Q: The target is a high-potential iron-sulfur protein from Betaproteobacteria: MTSRREFIQIVPLAGAALFTGRSAMAAPVDEKDPQAVALGYVADAAKADKAKYKQFVAGSHCGNCALFQGKPTDATGNCPLFAGKQVNNKGWCSAWAKKA

The starting antibody Fv, numbered sequentially along each chain, is: VH: QVQLVQSGAEVKKPGASVKVSCKASGYTFTDFAISWVRQAPGQGIEWMGWINPENGDTNYAQKVQGRVTMTTDRSTSTAYMDLRSLRSDDTAVYYCARSHEFHVLGLLIHGQFEVWGQGTTVTVSS VL: DVVMTQSPLSLPVTLGQPASISCRSSQSINEILAAISINWFQQRPGQSPRRLIYKATPDNSGVPDRFSGSGSGTDFTLKISRVEAEDVGFYYCMQALEGPITFGGGTKVEIK

Here is the predicted structure of the unmutated complex.
């Protein structure tokens, strides 16, 4: 197993911030965005491709993900994997990990 | 209050073994991996390996492969790092750290290290 | 193995001024996953390392918002917008995306 990743290249703006403090609401992640497709993001975890993503855990969604930057009850929030956009609390992607 | 509390300092002779414990509290022990790192006096941080307490999977740094065994005891929520055939250059402070396990695009990523033990000083001298 | 090279090795700073620490990886780090694969740690004298994150939403151990990380590809930067006396210590970058986890060699931050 190797370091190589197949990736739809999403080039951030020059000087890309890996951490963002947003003062205004960003647009939601579009499920058809190349990075959303690459990570299997869906706005509703019930629609996750469980055949492709065998790691899917029942009950997992962005709202209980380690990477979710909103309160657990917020409808949307920032996620570092989708910088500049909002993920749905009820959404899911393949990078999900349980929040502590 | 998530905590990792490590066993106390050890003084060993070359050729001996040391077993450092790391007791977890404040979270579900099997939900996260435990990584072990060490820091020799006046030097940087070197990763030694990780263990997944859910299934017992381990991954060891090549430098210590063959001399290290990482284990867990679910009933006490404790991780252990056993380093054998000690040498003077194993003198270091040993840390356990809790990590998240991400499965993304065929990669297994163990990162974030948000919670650290207090460290265990192991001194190897004749 | 991915080598993480930090600069500078020693960083004398003035209280209240900004400071910046650089980390370069020997291989390109995937830009989308950099946020979970590149991590920064602060180690104050005599203490365990602690993870620095842009968001400090913590249980009394929060990281001040004056710390921020940025970068892409092979070049990553930790910035302190306004240095405080408590920021003295060592800083390490870490990559966890490729092969064995590796740390940079460290940067010593000290007050002039």
């Amino acid at each position: 197993m190797t370091s190589r990743r197949e990736f739809i290249q999403i080039v951030p703006l020059a000087g890309a911030a890996l951490f963002t403090g947003r003062s205004a609401m960003a647009a939601p992640v579009d499920e058809k965005d190349p990075q959303a497709v690459a990570l299997g993001y869906v706005a509703d975890a019930a629609k996750a491709d469980k055949a492709k993503y065998k790691q899917f855990v029942a009950g997992s969604h962005c709202g209980n993900c380690a990477l979710f930057q909103g309160k657990p009850t917020d409808a949307t929030g920032n996620c570092p994997l989708f910088a500049g956009k909002q993920v749905n609390n009820k959404g899911w992607c393949s990078a999900w990990a349980k929040k502590a | 209050q998530v905590q990792l509390v490590q066993s106390g300092a050890e003084v060993k002779k070359p050729g001996a073994s040391v077993k450092v414990s790391c007791k977890a509290s404040g979270y579900t022990f099997t939900d996260f991996a435990i990584s072990w790192v060490r820091q020799a006096p006046g030097q940087g941080i070197e990763w030694m390996g990780w263990i997944n307490p859910e299934n017992g999977d381990t991954n060891y740094a090549q430098k210590v492969q063959g001399r290290v065994t990482m284990t867990t005891d679910r009933s006490t929520s404790t991780a252990y790092m056993d380093l054998r055939s000690l040498r003077s250059d194993d003198t270091a402070v040993y840390y356990c750290a809790r990590s998240h396990e991400f499965h993304v695009l065929g990669l297994l990523i163990h990162g974030q290290f948000e919670v650290w033990g207090q460290g265990t000083t192991v001194t190897v001298s004749s | 193995d991915v080598v993480m090279t930090q600069s500078p090795l020693s960083l004398p700073v003035t209280l209240g001024q900004p400071a910046s620490i650089s980390c370069r990886s020997s291989q390109s780090i995937n830009e989308i996953l950099a946020a979970i694969s590149i991590n920064w740690f602060q180690q104050r004298p005599g203490q365990s390392p602690r993870r620095l994150i842009y968001k400090a939403t913590p249980d009394n151990s929060g990281v001040p918002d004056r710390f921020s990380g940025s970068g892409s590809g092979t070049d990553f930067t930790l910035k302190i917008s306004r240095v405080e006396a408590e920021d003295v210590g060592f800083y390490y970058c870490m990559q966890a995306l490729e092969g064995p986890i590796t740390f940079g060699g460290g940067t010593k931050v000290e007050i002039k």

A: All structures and outcomes here are computed predictions, with no binding measurements behind them.

Q: The first round puts serine in place of heavy Gly111, which has no stable target contact, and leucine in place of light Ile32, which rests against target Ile10 and Gln35. Would you call the result a stronger or weaker predicted binder?

A: Stronger, and both substitutions enter the running best. Light Leu32, in CDR-L1, meets target Gln35 and Ala38, while heavy Ser111, in CDR-H3, finds no lasting partner. The antibody shifts, bringing heavy Val104 against target Ser94. That repositioning may help, but this round cannot assign the gain to either substitution.

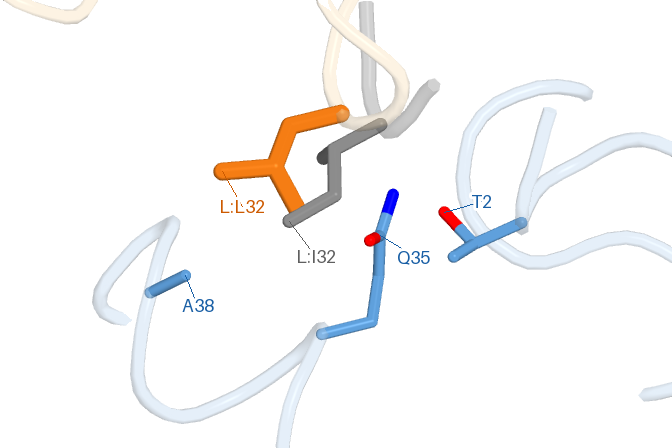
Leucine (orange) in place of light Ile32 (gray), with target Thr2, Gln35 and Ala38 in blue and the old binder overlaid on the new pose. Here and below, any dashes link polar atoms that lie close in one sampled model; only those that persist from model to model count as bonds in the text.

Q: Heavy Val104, in CDR-H3, sits against target Ser94 and Ala95. Is the target predicted to be bound less tightly with leucine in its place?

A: Yes, less tightly, so valine stays. Leucine only grazes target Leu39 and Ala95, and the antibody adopts a different pose. The longer side chain probably fits poorly where compact valine lies close to the target loop.

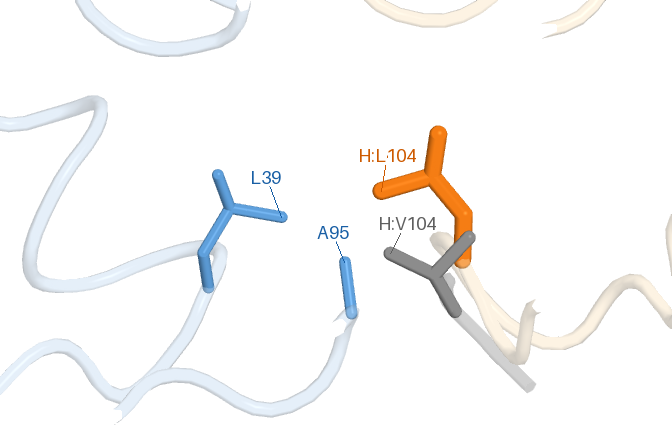
Leucine in place of heavy Val104, with target Leu39 and Ala95 and the old binder overlaid on the new pose.

Q: Light Ala56, in CDR-L2, just brushes target Gln69 and Asn78. Categorise valine in its place: is it predicted to be affinity-enhancing, affinity-reducing or affinity-neutral?

A: Affinity-neutral in the model, so alanine remains. Valine makes fuller contact with target Asn78 as the pose shifts, but extra hydrocarbon against a polar residue may offer little.

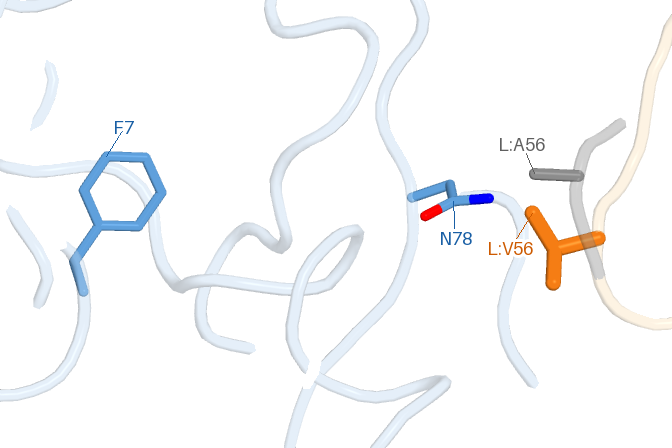
Valine in place of light Ala56, with target Phe7 and Asn78.

Q: Light Leu32 touches target Gln35 and Ala38. With isoleucine back in its place, would you expect a stronger or weaker binder?

A: Neither; the prediction is comparable to before, and leucine is kept. In an adjusted pose, isoleucine contacts target Gln35, Ala38 and Leu39, and its backbone hydrogen-bonds to Gln35. Either isomer seems to suit this helical patch, which suggests that heavy Ser111 supplies the first round's gain, perhaps by restraining CDR-H3.

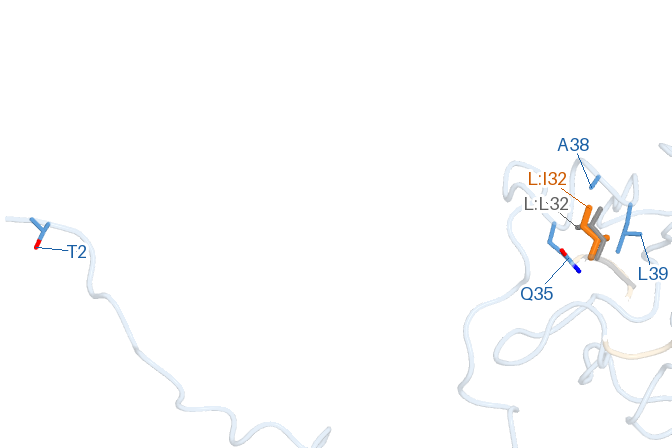
Isoleucine in place of light Leu32, with target Gln35, Ala38 and Leu39.

Q: Heavy His100, in CDR-H3, lies against target Ala66. Will modelled binding be less tight with isoleucine in its place?

A: No, it is predicted to be tighter, and heavy Ile100 joins the running best. The pose moves and isoleucine only skims target Ala66 and Ala97, so the contacts do not explain the gain. A nonpolar side chain may be easier to bury beside two alanines than a polar ring.

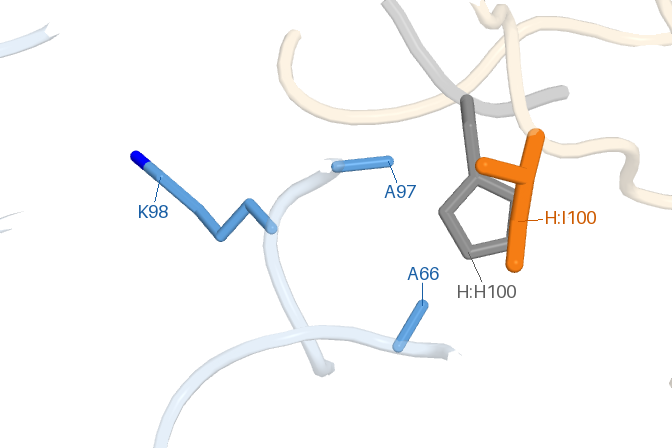
Isoleucine in place of heavy His100, with target Ala66, Ala97 and Lys98.

Q: Light Thr57, in CDR-L2, hydrogen-bonds to the backbone of target Gln69. How would you categorise the predicted effect of serine in its place?

A: It is computed to be affinity-neutral, and threonine stays. The pose shifts, the bond disappears, and serine lightly touches target Asn78. That hydrogen bond apparently contributes little, perhaps because water can replace it.

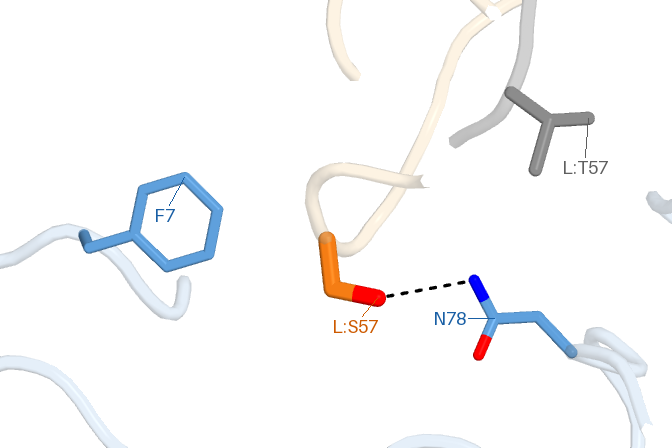
Serine in place of light Thr57, with target Phe7 and Asn78 and the old binder overlaid on the new pose.

Q: In the running best, light Ala56 now rests on target Asn78. Would threonine in its place make a stronger or weaker predicted binder?

A: Neither; it is comparable, so alanine is retained. After some repositioning, threonine has only glancing contact with target Gln69 and Asn78. As with valine, a branched side chain seems to find little to gain here.

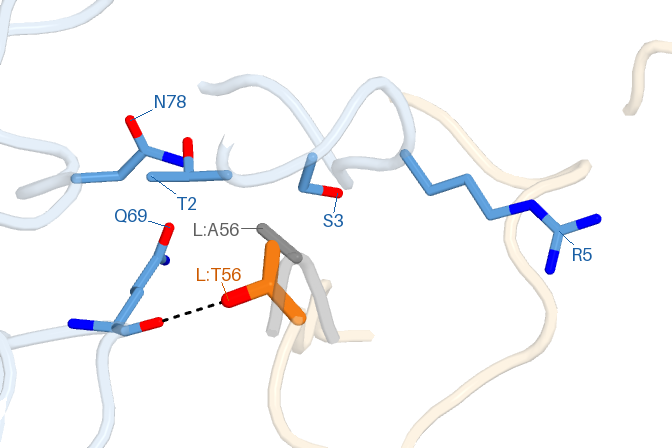
Threonine in place of light Ala56, with target Arg5, Gln69 and Asn78.

Q: Light Tyr54, in the framework, scarcely reaches target Gln69. Should we expect the target to be bound less tightly with methionine in its place?

A: No, about equally tightly by prediction, and tyrosine remains. The pose adjusts and methionine's backbone hydrogen-bonds to target Gln69, with no evident benefit. The aromatic ring seems dispensable.

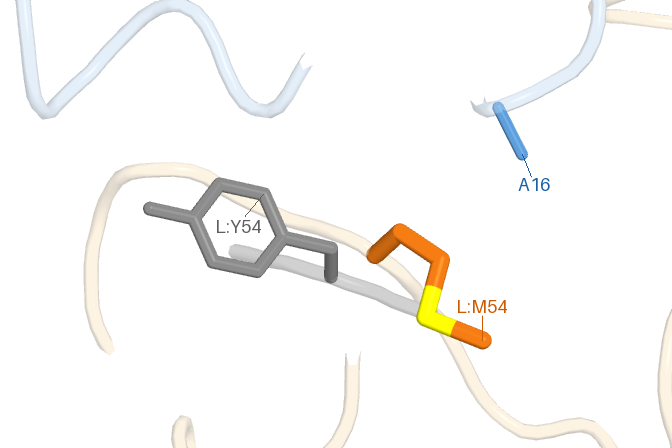
Methionine in place of light Tyr54, with target Ala16 and the old binder overlaid on the new pose.

Q: Heavy His103, in CDR-H3, hydrogen-bonds through its backbone to target Gln55. Is serine in its place predicted to enhance affinity, reduce it or leave it alone?

A: The prediction is a large reduction, so histidine stays. The bond is lost in a shifted pose, leaving serine in faint contact with target Gln55 and Ser94. Serine has the same backbone groups, so the larger side chain probably helps hold the loop where the bond can form.

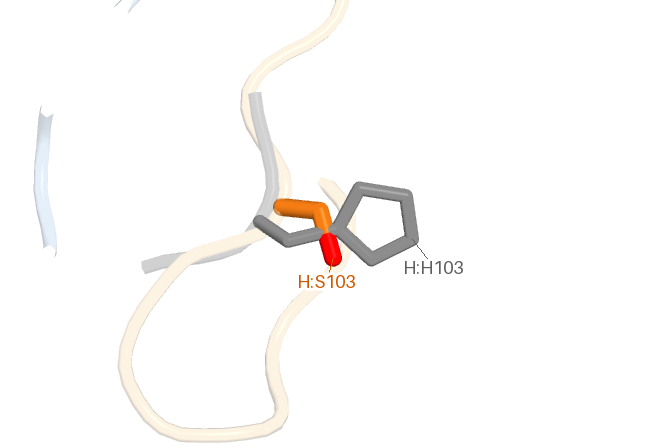
Serine in place of heavy His103, with no target residue near enough to draw.

Q: Heavy Ala33, in CDR-H1, has no persistent contact with the target. With proline in its place, is the modelled binder stronger or weaker?

A: Stronger, and heavy Pro33 is carried forward. Proline makes no stable contact either, but the antibody resettles so that heavy Phe32 gains target Lys98 and Lys99, and heavy Ile100 closes on target Ala66. Proline restricts the backbone and plausibly helps by positioning its neighbours.

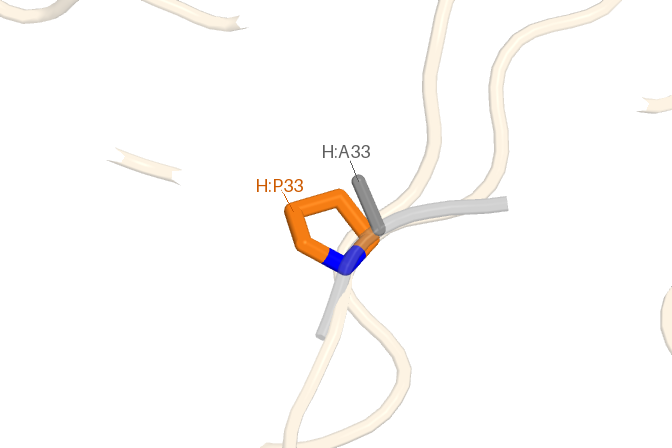
Proline in place of heavy Ala33, with no target residue near enough to draw.

Q: Heavy Arg98, at the base of CDR-H3, grazes target Ala100. Will predicted binding be less tight with phenylalanine in its place?

A: No, it is modelled as equally tight, and arginine is kept. With a shift in pose, the ring lies against target Ala100 and light Ile36 reaches target Leu81. These added nonpolar contacts bring no clear gain, for reasons the contacts alone do not reveal.

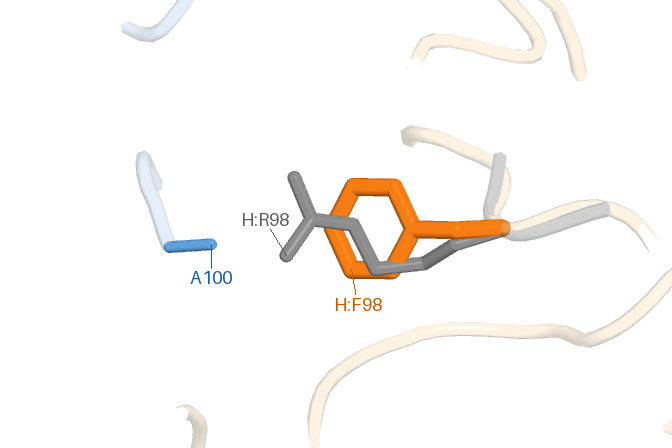
Phenylalanine in place of heavy Arg98, with target Ala100.

Q: Light Leu32 still meets target Gln35 and Ala38. Which category fits phenylalanine in its place?

A: Affinity-neutral, as predicted, so leucine stays. Phenylalanine keeps both contacts and adds a hydrogen bond from its backbone to target Gln35. As the pose moves, light Ala35 and Ile36 gain target Leu81, but heavy Phe32 loses target Lys99. The gains and the loss may cancel.

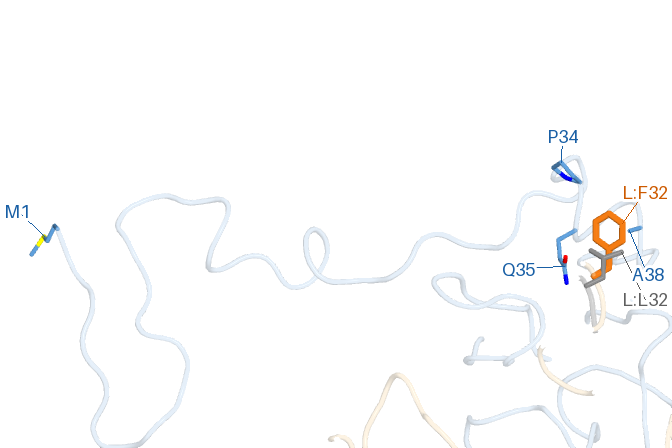
Phenylalanine in place of light Leu32, with target Pro34, Gln35 and Ala38.

Q: Light Ala35, in CDR-L1, sits against target Pro80. Would you expect a stronger or weaker binder with glutamate in its place?

A: Weaker in the prediction, so alanine remains. Glutamate still touches target Pro80 in a shifted pose. The likely cost is placing a larger, charged group, which prefers water, beside nonpolar target Pro80 and Leu81.

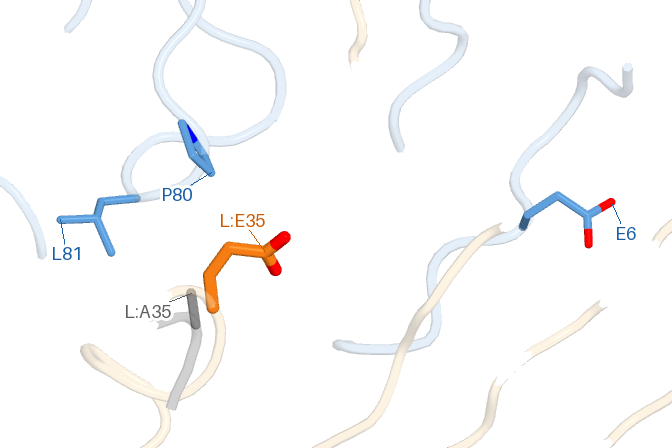
Glutamate in place of light Ala35, with target Glu6, Pro80 and Leu81.

Q: Heavy Gln112, in CDR-H3, has marginal contact with target Leu67. Is the target expected to be bound less tightly with glycine in its place?

A: Yes, less tightly, and glutamine is retained. Glycine has no lasting target contact, and the pose shifts. So light a contact seems too little to explain the loss; glycine may also make the loop too flexible.

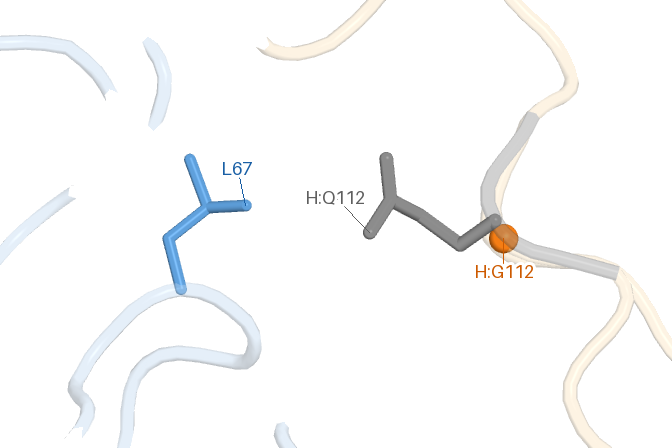
Glycine in place of heavy Gln112, with target Leu67.

Q: How would you categorise serine in place of light Ala35, the residue resting on target Pro80?

A: As affinity-neutral in the model, so the running best is unchanged. Serine keeps that contact and hydrogen-bonds to the backbone of target Pro80, while a shift brings light Ile36 onto target Leu81. A small polar group seems to fit where glutamate does not, though its bond may only repay the cost of shedding water.

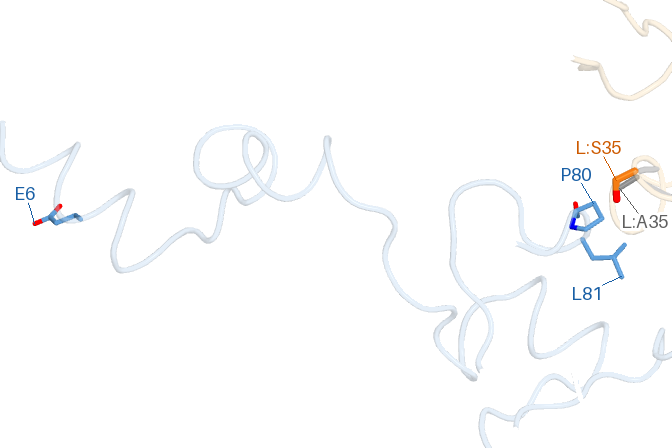
Serine in place of light Ala35, with target Glu6, Pro80 and Leu81.

Q: This round puts tryptophan in place of light Tyr54, which brushes target Gln69, and arginine in place of light Pro58, a CDR-L2 residue with no stable target contact. Is the predicted binder stronger or weaker?

A: Neither; it is comparable, and both substitutions are dropped. The pose shifts, but tryptophan only skims target Ile10 and Gln69, and arginine finds no regular partner. Both positions are probably too peripheral to matter much, although opposing effects cannot be excluded.

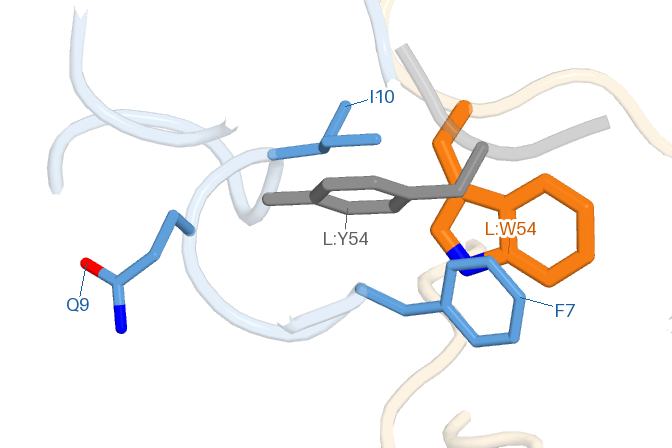
Tryptophan in place of light Tyr54, with target Phe7, Gln9 and Ile10.

Q: Heavy His103 has its backbone hydrogen bond to target Gln55. Will computed binding be less tight with tyrosine in its place?

A: No, it is predicted to be equally tight, and histidine stays. Tyrosine preserves the bond and also leans against target Gln55. Taken with the serine result, this suggests that a bulky ring supports the local geometry, and either ring will do.

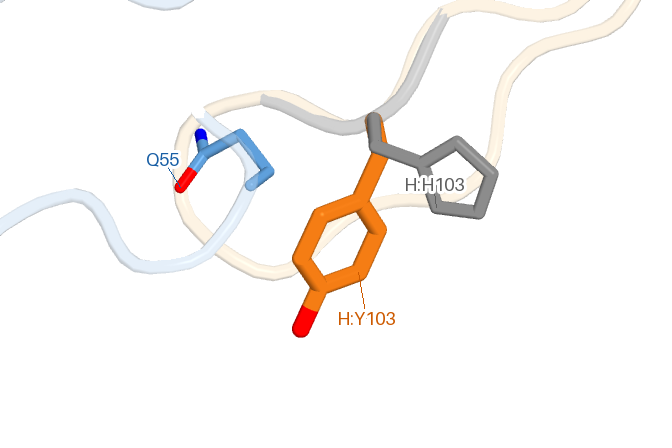
Tyrosine in place of heavy His103, with target Gln55.

Q: Take lysine in place of heavy Phe32, which lies along target Lys98, Lys99 and Ala100, together with asparagine in place of heavy Leu105, which touches target Leu39 from CDR-H3. Is the pair predicted to be affinity-enhancing, affinity-reducing or affinity-neutral?

A: Affinity-reducing in the model, so neither is kept. Lysine retains target Ala100 and hydrogen-bonds to the backbone of target Lys98, while asparagine hardly reaches target Ala38 and Leu39. In the shifted pose, light Leu32 bonds through its backbone to target Gln35 and light Ala35 gains target Leu81, but heavy Val104 loses target Ser94. Lost hydrophobic contact probably outweighs the new bonds, though neither substitution can be blamed alone.

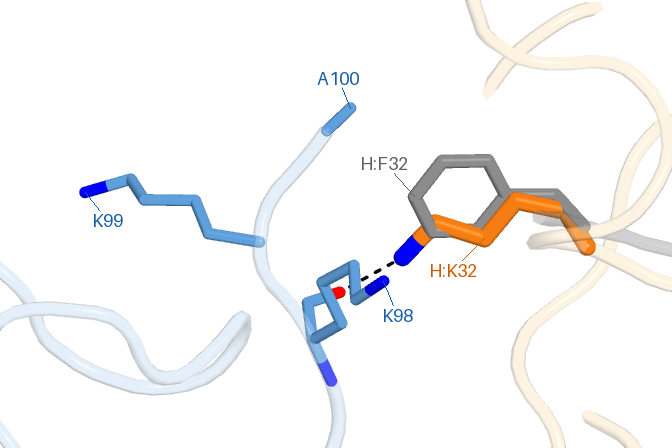
Lysine in place of heavy Phe32, with target Lys98, Lys99 and Ala100.

Q: Which design is best overall?

A: The one carrying heavy Pro33, Ile100 and Ser111 with light Leu32. It is predicted to be far better than the start, with a confidently modelled interface. Its sequence is: VH: QVQLVQSGAEVKKPGASVKVSCKASGYTFTDFPISWVRQAPGQGIEWMGWINPENGDTNYAQKVQGRVTMTTDRSTSTAYMDLRSLRSDDTAVYYCARSIEFHVLGLLIHSQFEVWGQGTTVTVSS VL: DVVMTQSPLSLPVTLGQPASISCRSSQSINELLAAISINWFQQRPGQSPRRLIYKATPDNSGVPDRFSGSGSGTDFTLKISRVEAEDVGFYYCMQALEGPITFGGGTKVEIK

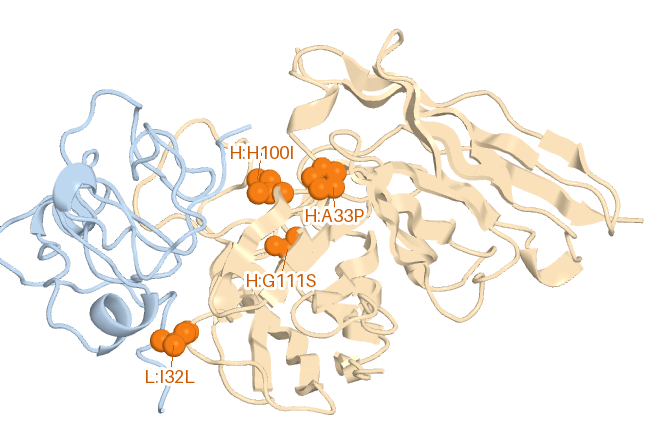
The whole final complex, with the target pale blue, the binder pale orange and the side chains that differ from the start as orange spheres.

Q: What does this target want from a binder?

A: The predictions favor a largely nonpolar heavy CDR-H3, with Ile100 at target Ala66, compact Val104 at target Ser94 and Ala95, and Leu105 at target Leu39. They also favor histidine or tyrosine at heavy position 103, whose backbone bonds to target Gln55. Heavy Phe32 covers the target's last three residues, apparently helped by heavy Pro33. Heavy Phe102 meets target Leu67 and Ala97, and heavy Asp31 forms a salt bridge with target Lys98, though neither is varied here.

On the light chain, leucine, isoleucine or phenylalanine at position 32 suits the target helix at Gln35 and Ala38, and a small, uncharged residue at position 35 suits target Pro80. Light Ile36 and Lys55, also unvaried, touch target Leu67 and Gln69 respectively, while the substitutions in and beside CDR-L2 make little difference.

The predictions disfavor serine at heavy 103 most sharply, along with leucine at heavy 104, glycine at heavy 112, glutamate at light 35, and polar replacements at heavy 32 and 105 together. Overall, they appear to reward loop shape and a close nonpolar fit more than additional hydrogen bonds.